User: The target is DOPA 4,5-dioxygenase: MILRLPGLTSPPDSRQPTPMVPQESSSFMTDPASAYHAHIYFDQDSREAALTLREQVAAAFPDLEIGRFHEREVGPHPKWSCQIAFPLEAFGTLIPWLMANRGSLTIFLHPLTGDDLADHRDLACWLGREETLKLEMFGA

The starting nanobody, numbered sequentially along its chain, is: DVQLQESGGGLVQAGGSLRLSCAASGSTNIGLVMGWWRQAPGKEREFVARILGLSSIKLADSVKGRFTISIDSAENTLALQMNRLKPEDTAVYYCFAVVRQLYWGQGTQVTVSS

The two are predicted to dock like this:
């Protein structure tokens, strides 16, 4: 994790014209993303386990957005999947719970920073066995 | 297996209080999450409250400030203290637990008369 320095720029700013780009914030020292996705990966053999885990998440975390239960590969995902969208505030509660309750299912987890390629490649996190994503769609 | 038994429901006048209990049996290491959902006649189930571990509590917005959830780990008992009850709180209240599987109790009726 890279933390944003106060004033990312030298306090005296730059004598430059007001930056026209969002700034800032030195790229090393940024706040953590405010939103995340966790993808439950599964296949035909593990389909029932994934449905069960999805049901458990729905009951225990009622305010999280749970996406469609995809019984086909969609987007960059090399397996069937179901998305859980969650805010940073739920991270410290949801992720340990998933670690304890996922059984043998792989969970692919990433932030939403606005940079899809970085989110899925550089900032990816895996609970269980890592898979190879189809990153071509992000310009890889 | 975990078995959940609710108690404490009943009829109460608006503004009153009730305390629901949910006793868990079948395992001494009860699950990571316990809580309550409710269902009023003709409506979908609605989340009420859950506690994760001993300290992470989530309450539905409609009950914040009025309901309190707690767990007595010595007795394996989950409690829901319901204060300032409104007719809109009338429902069957279901206890649930998640311990590698999702378990539900049988439900206990709460009726709030105006």
């Amino acid at each position: 994790m890279i933390l944003r320095l106060p004033g990312l720029t030298s306090p005296p700013d730059s004598r430059q014209p007001t930056p026209m780009v969002p700034q800032e914030s030195s790229s090393f020292m940024t706040d953590p993303a405010s939103a995340y996705h966790a993808h439950i990966y599964f296949d035909q053999d593990s389909r029932e386990a994934a449905l069960t885990l999805r049901e458990q998440v729905a009951a225990a975390f009622p305010d999280l957005e749970i996406g469609r239960f995809h019984e086909r590969e969609v987007g960059p995902h090399p397996k069937w999947s179901c998305q859980i969208a969650f805010p940073l505030e739920a991270f410290g509660t949801l992720i340990p719970w998933l670690m304890a309750n996922r059984g043998s299912l792989t969970i692919f987890l990433h932030p939403l920073t606005g940079d899809d390629l970085a989110d899925h490649r550089d900032l990816a996190c895996w609970l269980g066995r890592e898979e190879t994503l189809k990153l071509e769609m992000f310009g890889a | 297996d975990v078995q959940l038994q609710e108690s404490g429901g009943g009829l109460v006048q608006a503004g009153g209080s009730l305390r629901l209990s949910c006793a868990a049996s079948g395992s001494t290491n009860i699950g990571l999450v316990m809580g309550w959902w409710r269902q009023a006649p003709g409506k979908e189930r609605e989340f009420v409250a859950r506690i994760l571990g001993l300290s992470s509590i989530k309450l539905a917005d409609s009950v914040k400030g009025r309901f309190t959830i707690s767990i007595d780990s010595a007795e394996n008992t989950l409690a829901l203290q319901m204060n300032r009850l409104k007719p809109e709180d009338t429902a069957v209240y279901y206890c649930f637990a998640v311990v590698r599987q999702l378990y539900w109790g049988q439900g206990t009726q709460v009726t709030v008369s105006s």

Reply: All structures and binding effects here come from computed models of the complex, not from measurements.

User: What is the expected affinity change on mutating the binder's valine 98 to isoleucine?

Reply: A large predicted increase, so this becomes the parent sequence. In CDR3, either residue rests against target Gln56 and Trp97. Isoleucine's extra carbon probably fills that space better.

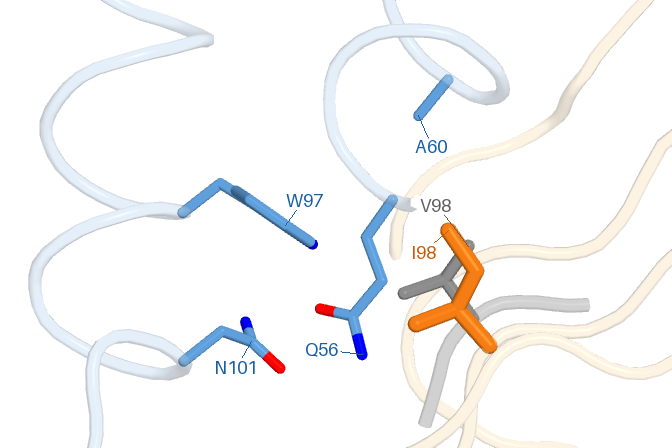
Valine 98 (gray) to isoleucine (orange), with target Gln56, Ala60, Trp97 and Asn101 (blue). Throughout, dashed lines are the polar contacts of just the one model drawn; the description keeps to bonds found in a majority of the models.

User: Is serine 56 to histidine, with glutamine 101 to tyrosine, a downgrade from the parent sequence?

Reply: Yes, a steep predicted downgrade. In CDR2, Ser56 grazes target Thr93, whereas His56 has no lasting contact. In CDR3, Gln101 brushes target Gln56, and Tyr101 adds only a faint touch on target Thr52. These small differences don't explain the drop.

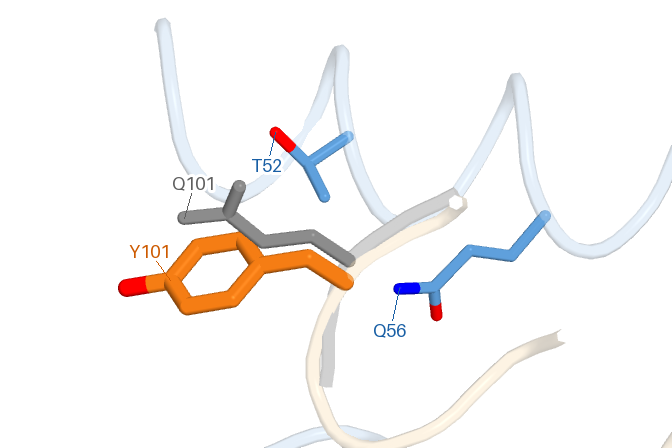
Glutamine 101 to tyrosine, with target Thr52 and Gln56.

User: True or false: arginine 50 to glutamine, with leucine 102 to valine, would outperform the parent sequence.

Reply: False, it is predicted to underperform badly. In the parent sequence, CDR2's Arg50 hydrogen-bonds to the backbone of target Ala60, and CDR3's Leu102 lies against target Glu55 and Ala59. The variant cannot be placed reliably, so its contacts are unknown.

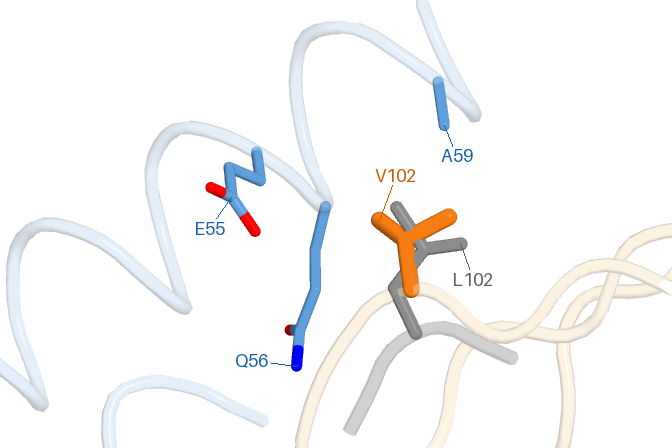
Leucine 102 to valine, overlaid on the parent's pose, with target Glu55, Gln56 and Ala59.

User: How would arginine 50 to isoleucine, with leucine 102 to glycine, change the interaction?

Reply: It would greatly weaken predicted binding, leaving no dependable pose. Isoleucine's side chain cannot hydrogen-bond to target Ala60, and glycine has none to cover target Ala59. Either loss could be responsible.

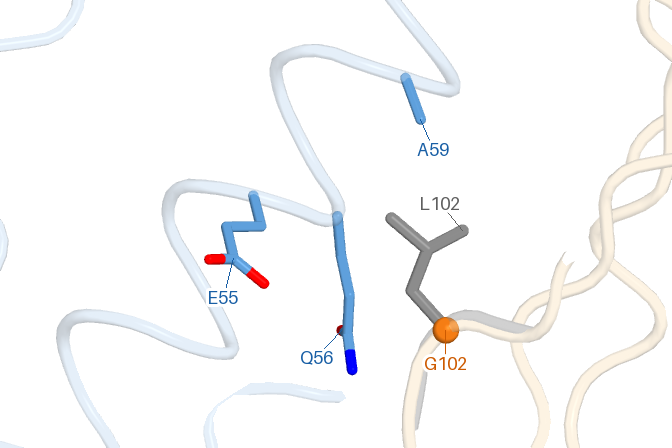
Leucine 102 to glycine, overlaid on the parent's pose, with target Glu55, Gln56 and Ala59.

User: Estimate whether arginine 50 to glycine, with phenylalanine 96 to leucine, improves, impairs or maintains binding.

Reply: It is expected to impair binding severely, and the docking is uncertain. This step removes both the side chain that bonds to target Ala60 and the CDR3 ring that sits on target Ala59, plausibly loosening the hold on that helix.

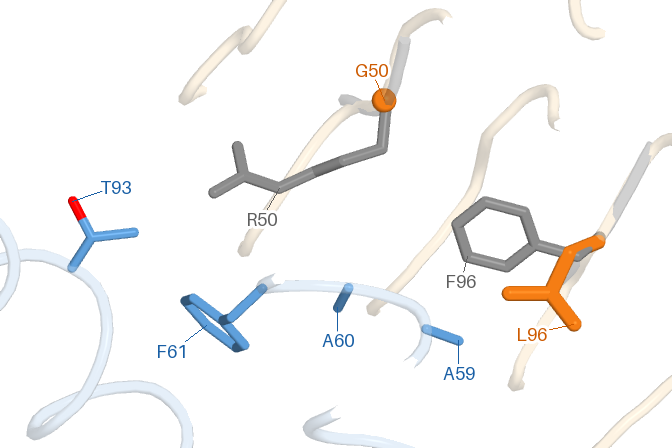
Arginine 50 to glycine and phenylalanine 96 to leucine, overlaid on the parent's pose, with target Ala59, Ala60, Phe61 and Thr93.

User: Is binding preserved with serine 56 to aspartate?

Reply: Yes, predicted binding is essentially preserved, and the parent sequence stays. Asp56 turns serine's glancing contact with target Thr93 into a hydrogen bond, perhaps worth little more than the bonds to water it replaces.

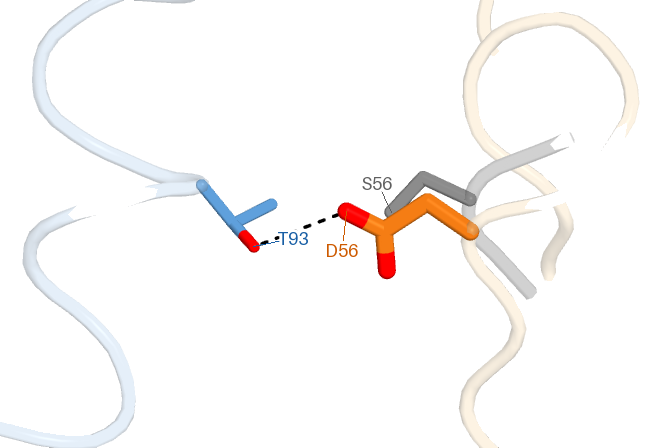
Serine 56 to aspartate, with target Thr93.

User: What affinity change is expected for glutamine 101 to asparagine?

Reply: None to speak of is predicted, so the mutation is left behind. The shorter amide still skims target Gln56, and now target Thr52, without engaging either firmly.

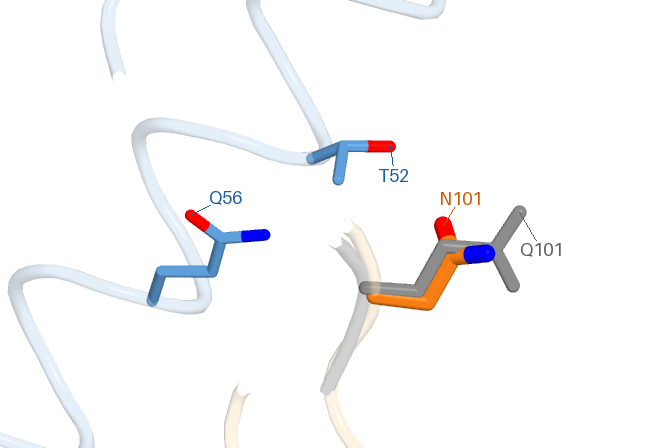
Glutamine 101 to asparagine, with target Thr52 and Gln56.

User: Should arginine 50 to tyrosine, with leucine 102 to glycine, be considered a downgrade?

Reply: Yes, a large predicted downgrade, with no trustworthy pose. Tyrosine may not reproduce arginine's bond to target Ala60, but losing leucine's packing against target Glu55 and Ala59 could equally be the cause.

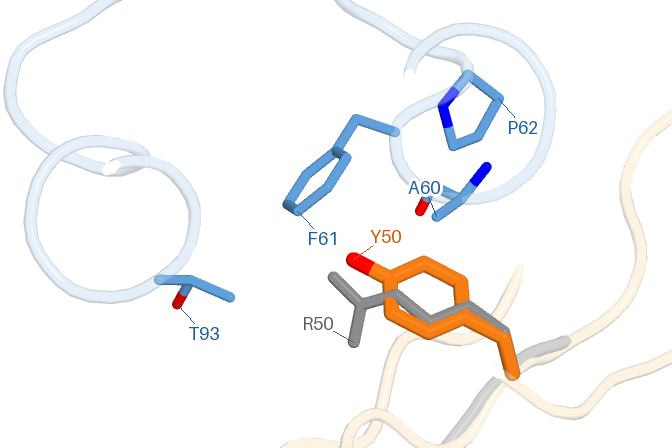
Arginine 50 to tyrosine, overlaid on the parent's pose, with target Ala60, Phe61, Pro62 and Thr93.

User: True or false: serine 56 to aspartate, with valine 99 to asparagine, would outperform the parent sequence.

Reply: True, it is predicted to bind better, and both mutations carry forward. Here Asp56, like serine, only grazes target Thr93, and CDR3 position 99 has no stable target contact before or after. Aspartate alone makes no difference, which implicates Asn99 or the combination, but the contacts don't show why.

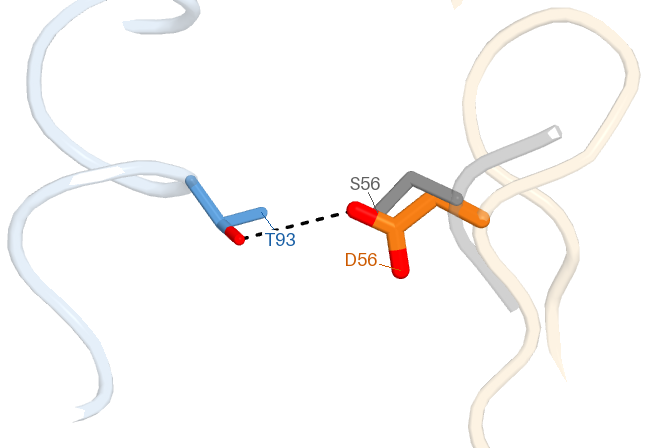
Serine 56 to aspartate, with target Thr93.

User: How would isoleucine 98 to valine change the interaction?

Reply: It would weaken the modelled interaction, so Ile98 stays. Valine still meets target Gln56 and Trp97, and binder Phe96 regains a contact with target Ala60. That apparently cannot make up for the smaller side chain, in agreement with the first step.

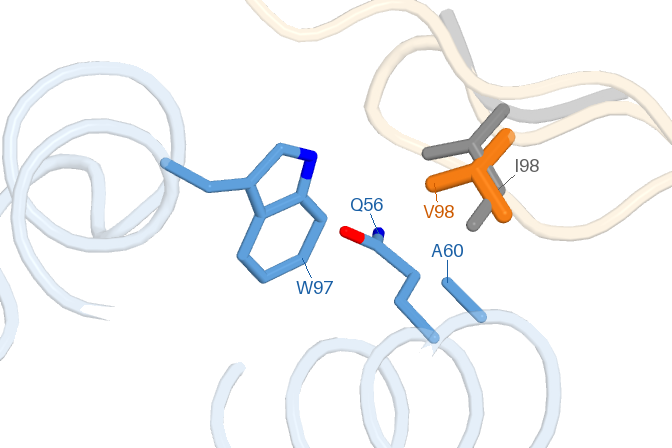
Isoleucine 98 to valine, with target Gln56, Ala60 and Trp97.

User: Estimate whether leucine 52 to tyrosine, with leucine 102 to valine, improves, impairs or maintains binding.

Reply: It is predicted to impair binding. In CDR2, Leu52 lightly touches target Phe61, Thr93 and Trp97; Tyr52 presses on the latter two and hydrogen-bonds to Trp97's backbone. Val102 keeps leucine's partners and adds target Gln56. However, binder Ile98 trades target Trp97 for Ala60, which may cost more than the new contacts bring.

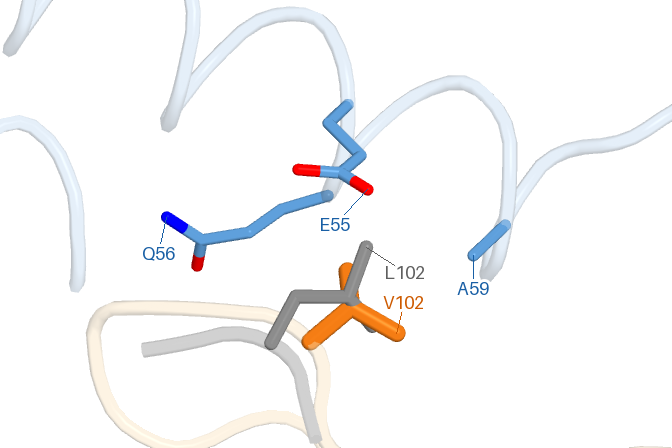
Leucine 102 to valine, with target Glu55, Gln56 and Ala59.

User: Is binding preserved with aspartate 56 to asparagine and glutamine 101 to asparagine?

Reply: Yes, essentially preserved in the prediction, and neither mutation is adopted. Binder position 56 still brushes target Thr93, and position 101 target Thr52 and Gln56. The aspartate's charge therefore seems dispensable.

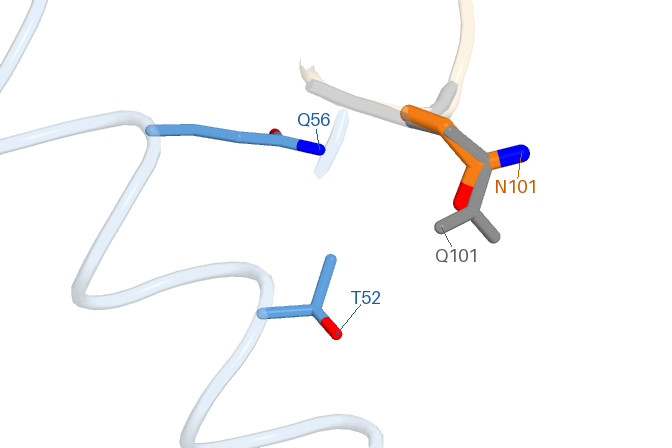
Glutamine 101 to asparagine, with target Thr52 and Gln56.

User: What is the expected affinity change for leucine 52 to proline with isoleucine 98 to leucine?

Reply: A large predicted decrease, with the complex too uncertain to read contacts from. Proline may distort CDR2, or leucine's different branching may fit poorly against target Gln56 and Trp97. This step cannot separate the two.

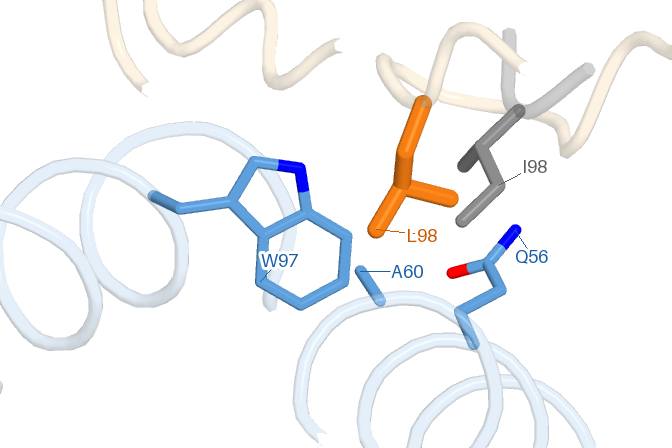
Isoleucine 98 to leucine, overlaid on the parent's pose, with target Gln56, Ala60 and Trp97.

User: Is glutamine 101 to asparagine alone a downgrade from the current parent sequence?

Reply: No, it is predicted to be a lateral move, and Gln101 remains. Both amides only skim target Thr52 and Gln56, so their length probably matters little.

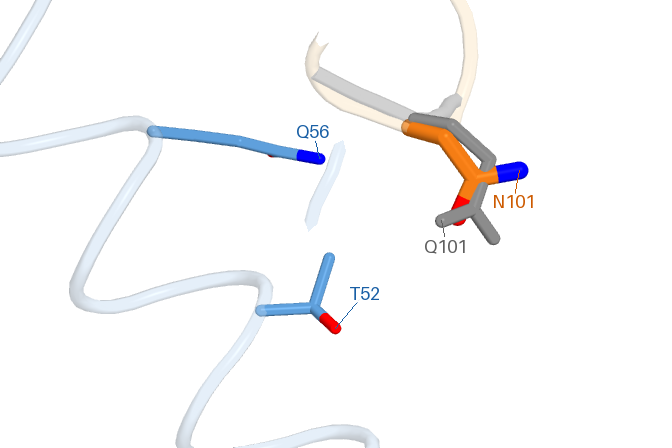
Glutamine 101 to asparagine, with target Thr52 and Gln56.

User: True or false: leucine 32 to serine, with leucine 54 to glycine, would outperform the parent sequence.

Reply: True, predicted binding improves, making this the new parent sequence. In CDR1, Leu32 has no persistent contact by this stage, whereas Ser32 hydrogen-bonds to target Trp97 and Asn101. CDR2 position 54 makes no steady contact either way, but nearby Leu52 now settles against target Thr93. Serine's hydroxyl, glycine's flexibility or both could account for the gain.

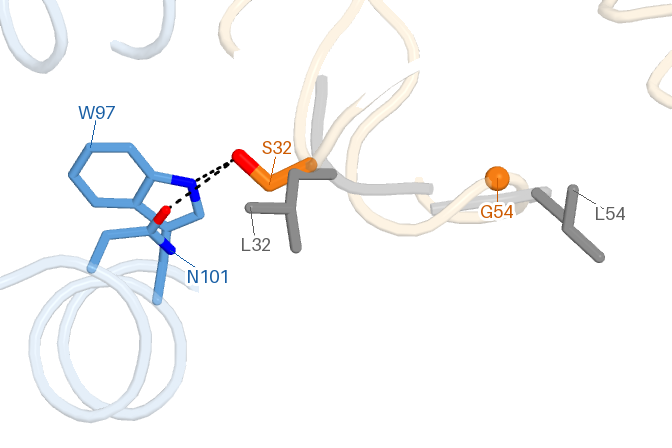
Leucine 32 to serine and leucine 54 to glycine, with target Trp97 and Asn101.

User: How would arginine 100 to glycine, with glutamine 101 to asparagine, change the interaction?

Reply: It is not expected to change it, so the parent sequence stands. Arg100's backbone hydrogen bond to target Gln56 gives way to faint contacts with target Thr52 and Gln56, while binder position 101 stays peripheral. Neither that bond nor the arginine side chain appears essential.

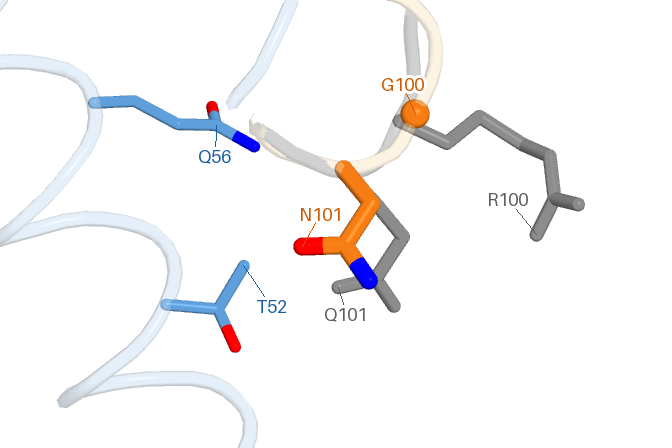
Arginine 100 to glycine and glutamine 101 to asparagine, with target Thr52 and Gln56.

User: Which design is best overall, and what does this target want from a binder?

Reply: The best carries Ser32, Gly54, Asp56, Ile98 and Asn99, has a confidently modelled interface, and is predicted to bind far better than the start: DVQLQESGGGLVQAGGSLRLSCAASGSTNIGSVMGWWRQAPGKEREFVARILGGSDIKLADSVKGRFTISIDSAENTLALQMNRLKPEDTAVYYCFAINRQLYWGQGTQVTVSS

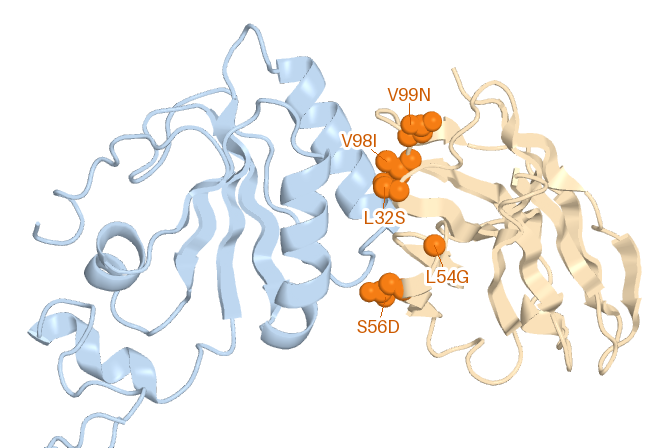
The final complex, with the target pale blue, the binder pale orange and side chains that differ from the start as orange spheres.

The predictions favor hydrophobic cover over a mostly helical site. The clearest preference is isoleucine over valine at binder position 98, against target Gln56 and Trp97. Binder Val33 and Leu52 also flank that tryptophan, while Trp37, Phe96 and Leu102 cover target Ala59, and framework Trp37 and Phe47 meet Pro62 in the target's adjoining loop.

Polar groups complete the favored interface. Binder Trp37 and Arg50 hydrogen-bond to the target backbone at Ala59 and Ala60, respectively, and binder Lys58 forms a salt bridge with target Asp63. The small Ser32, favored together with Gly54, bonds to target Trp97 and Asn101.

At the edge, the binder tolerates serine, aspartate or asparagine at 56 and either amide at 101, but the bulkier pair His56 and Tyr101 is disfavored. The predictions also argue against replacing Arg50 along with Phe96 or Leu102, and against pairing Pro52 with Leu98 or Tyr52 with Val102, although none of those mutations is assessed alone.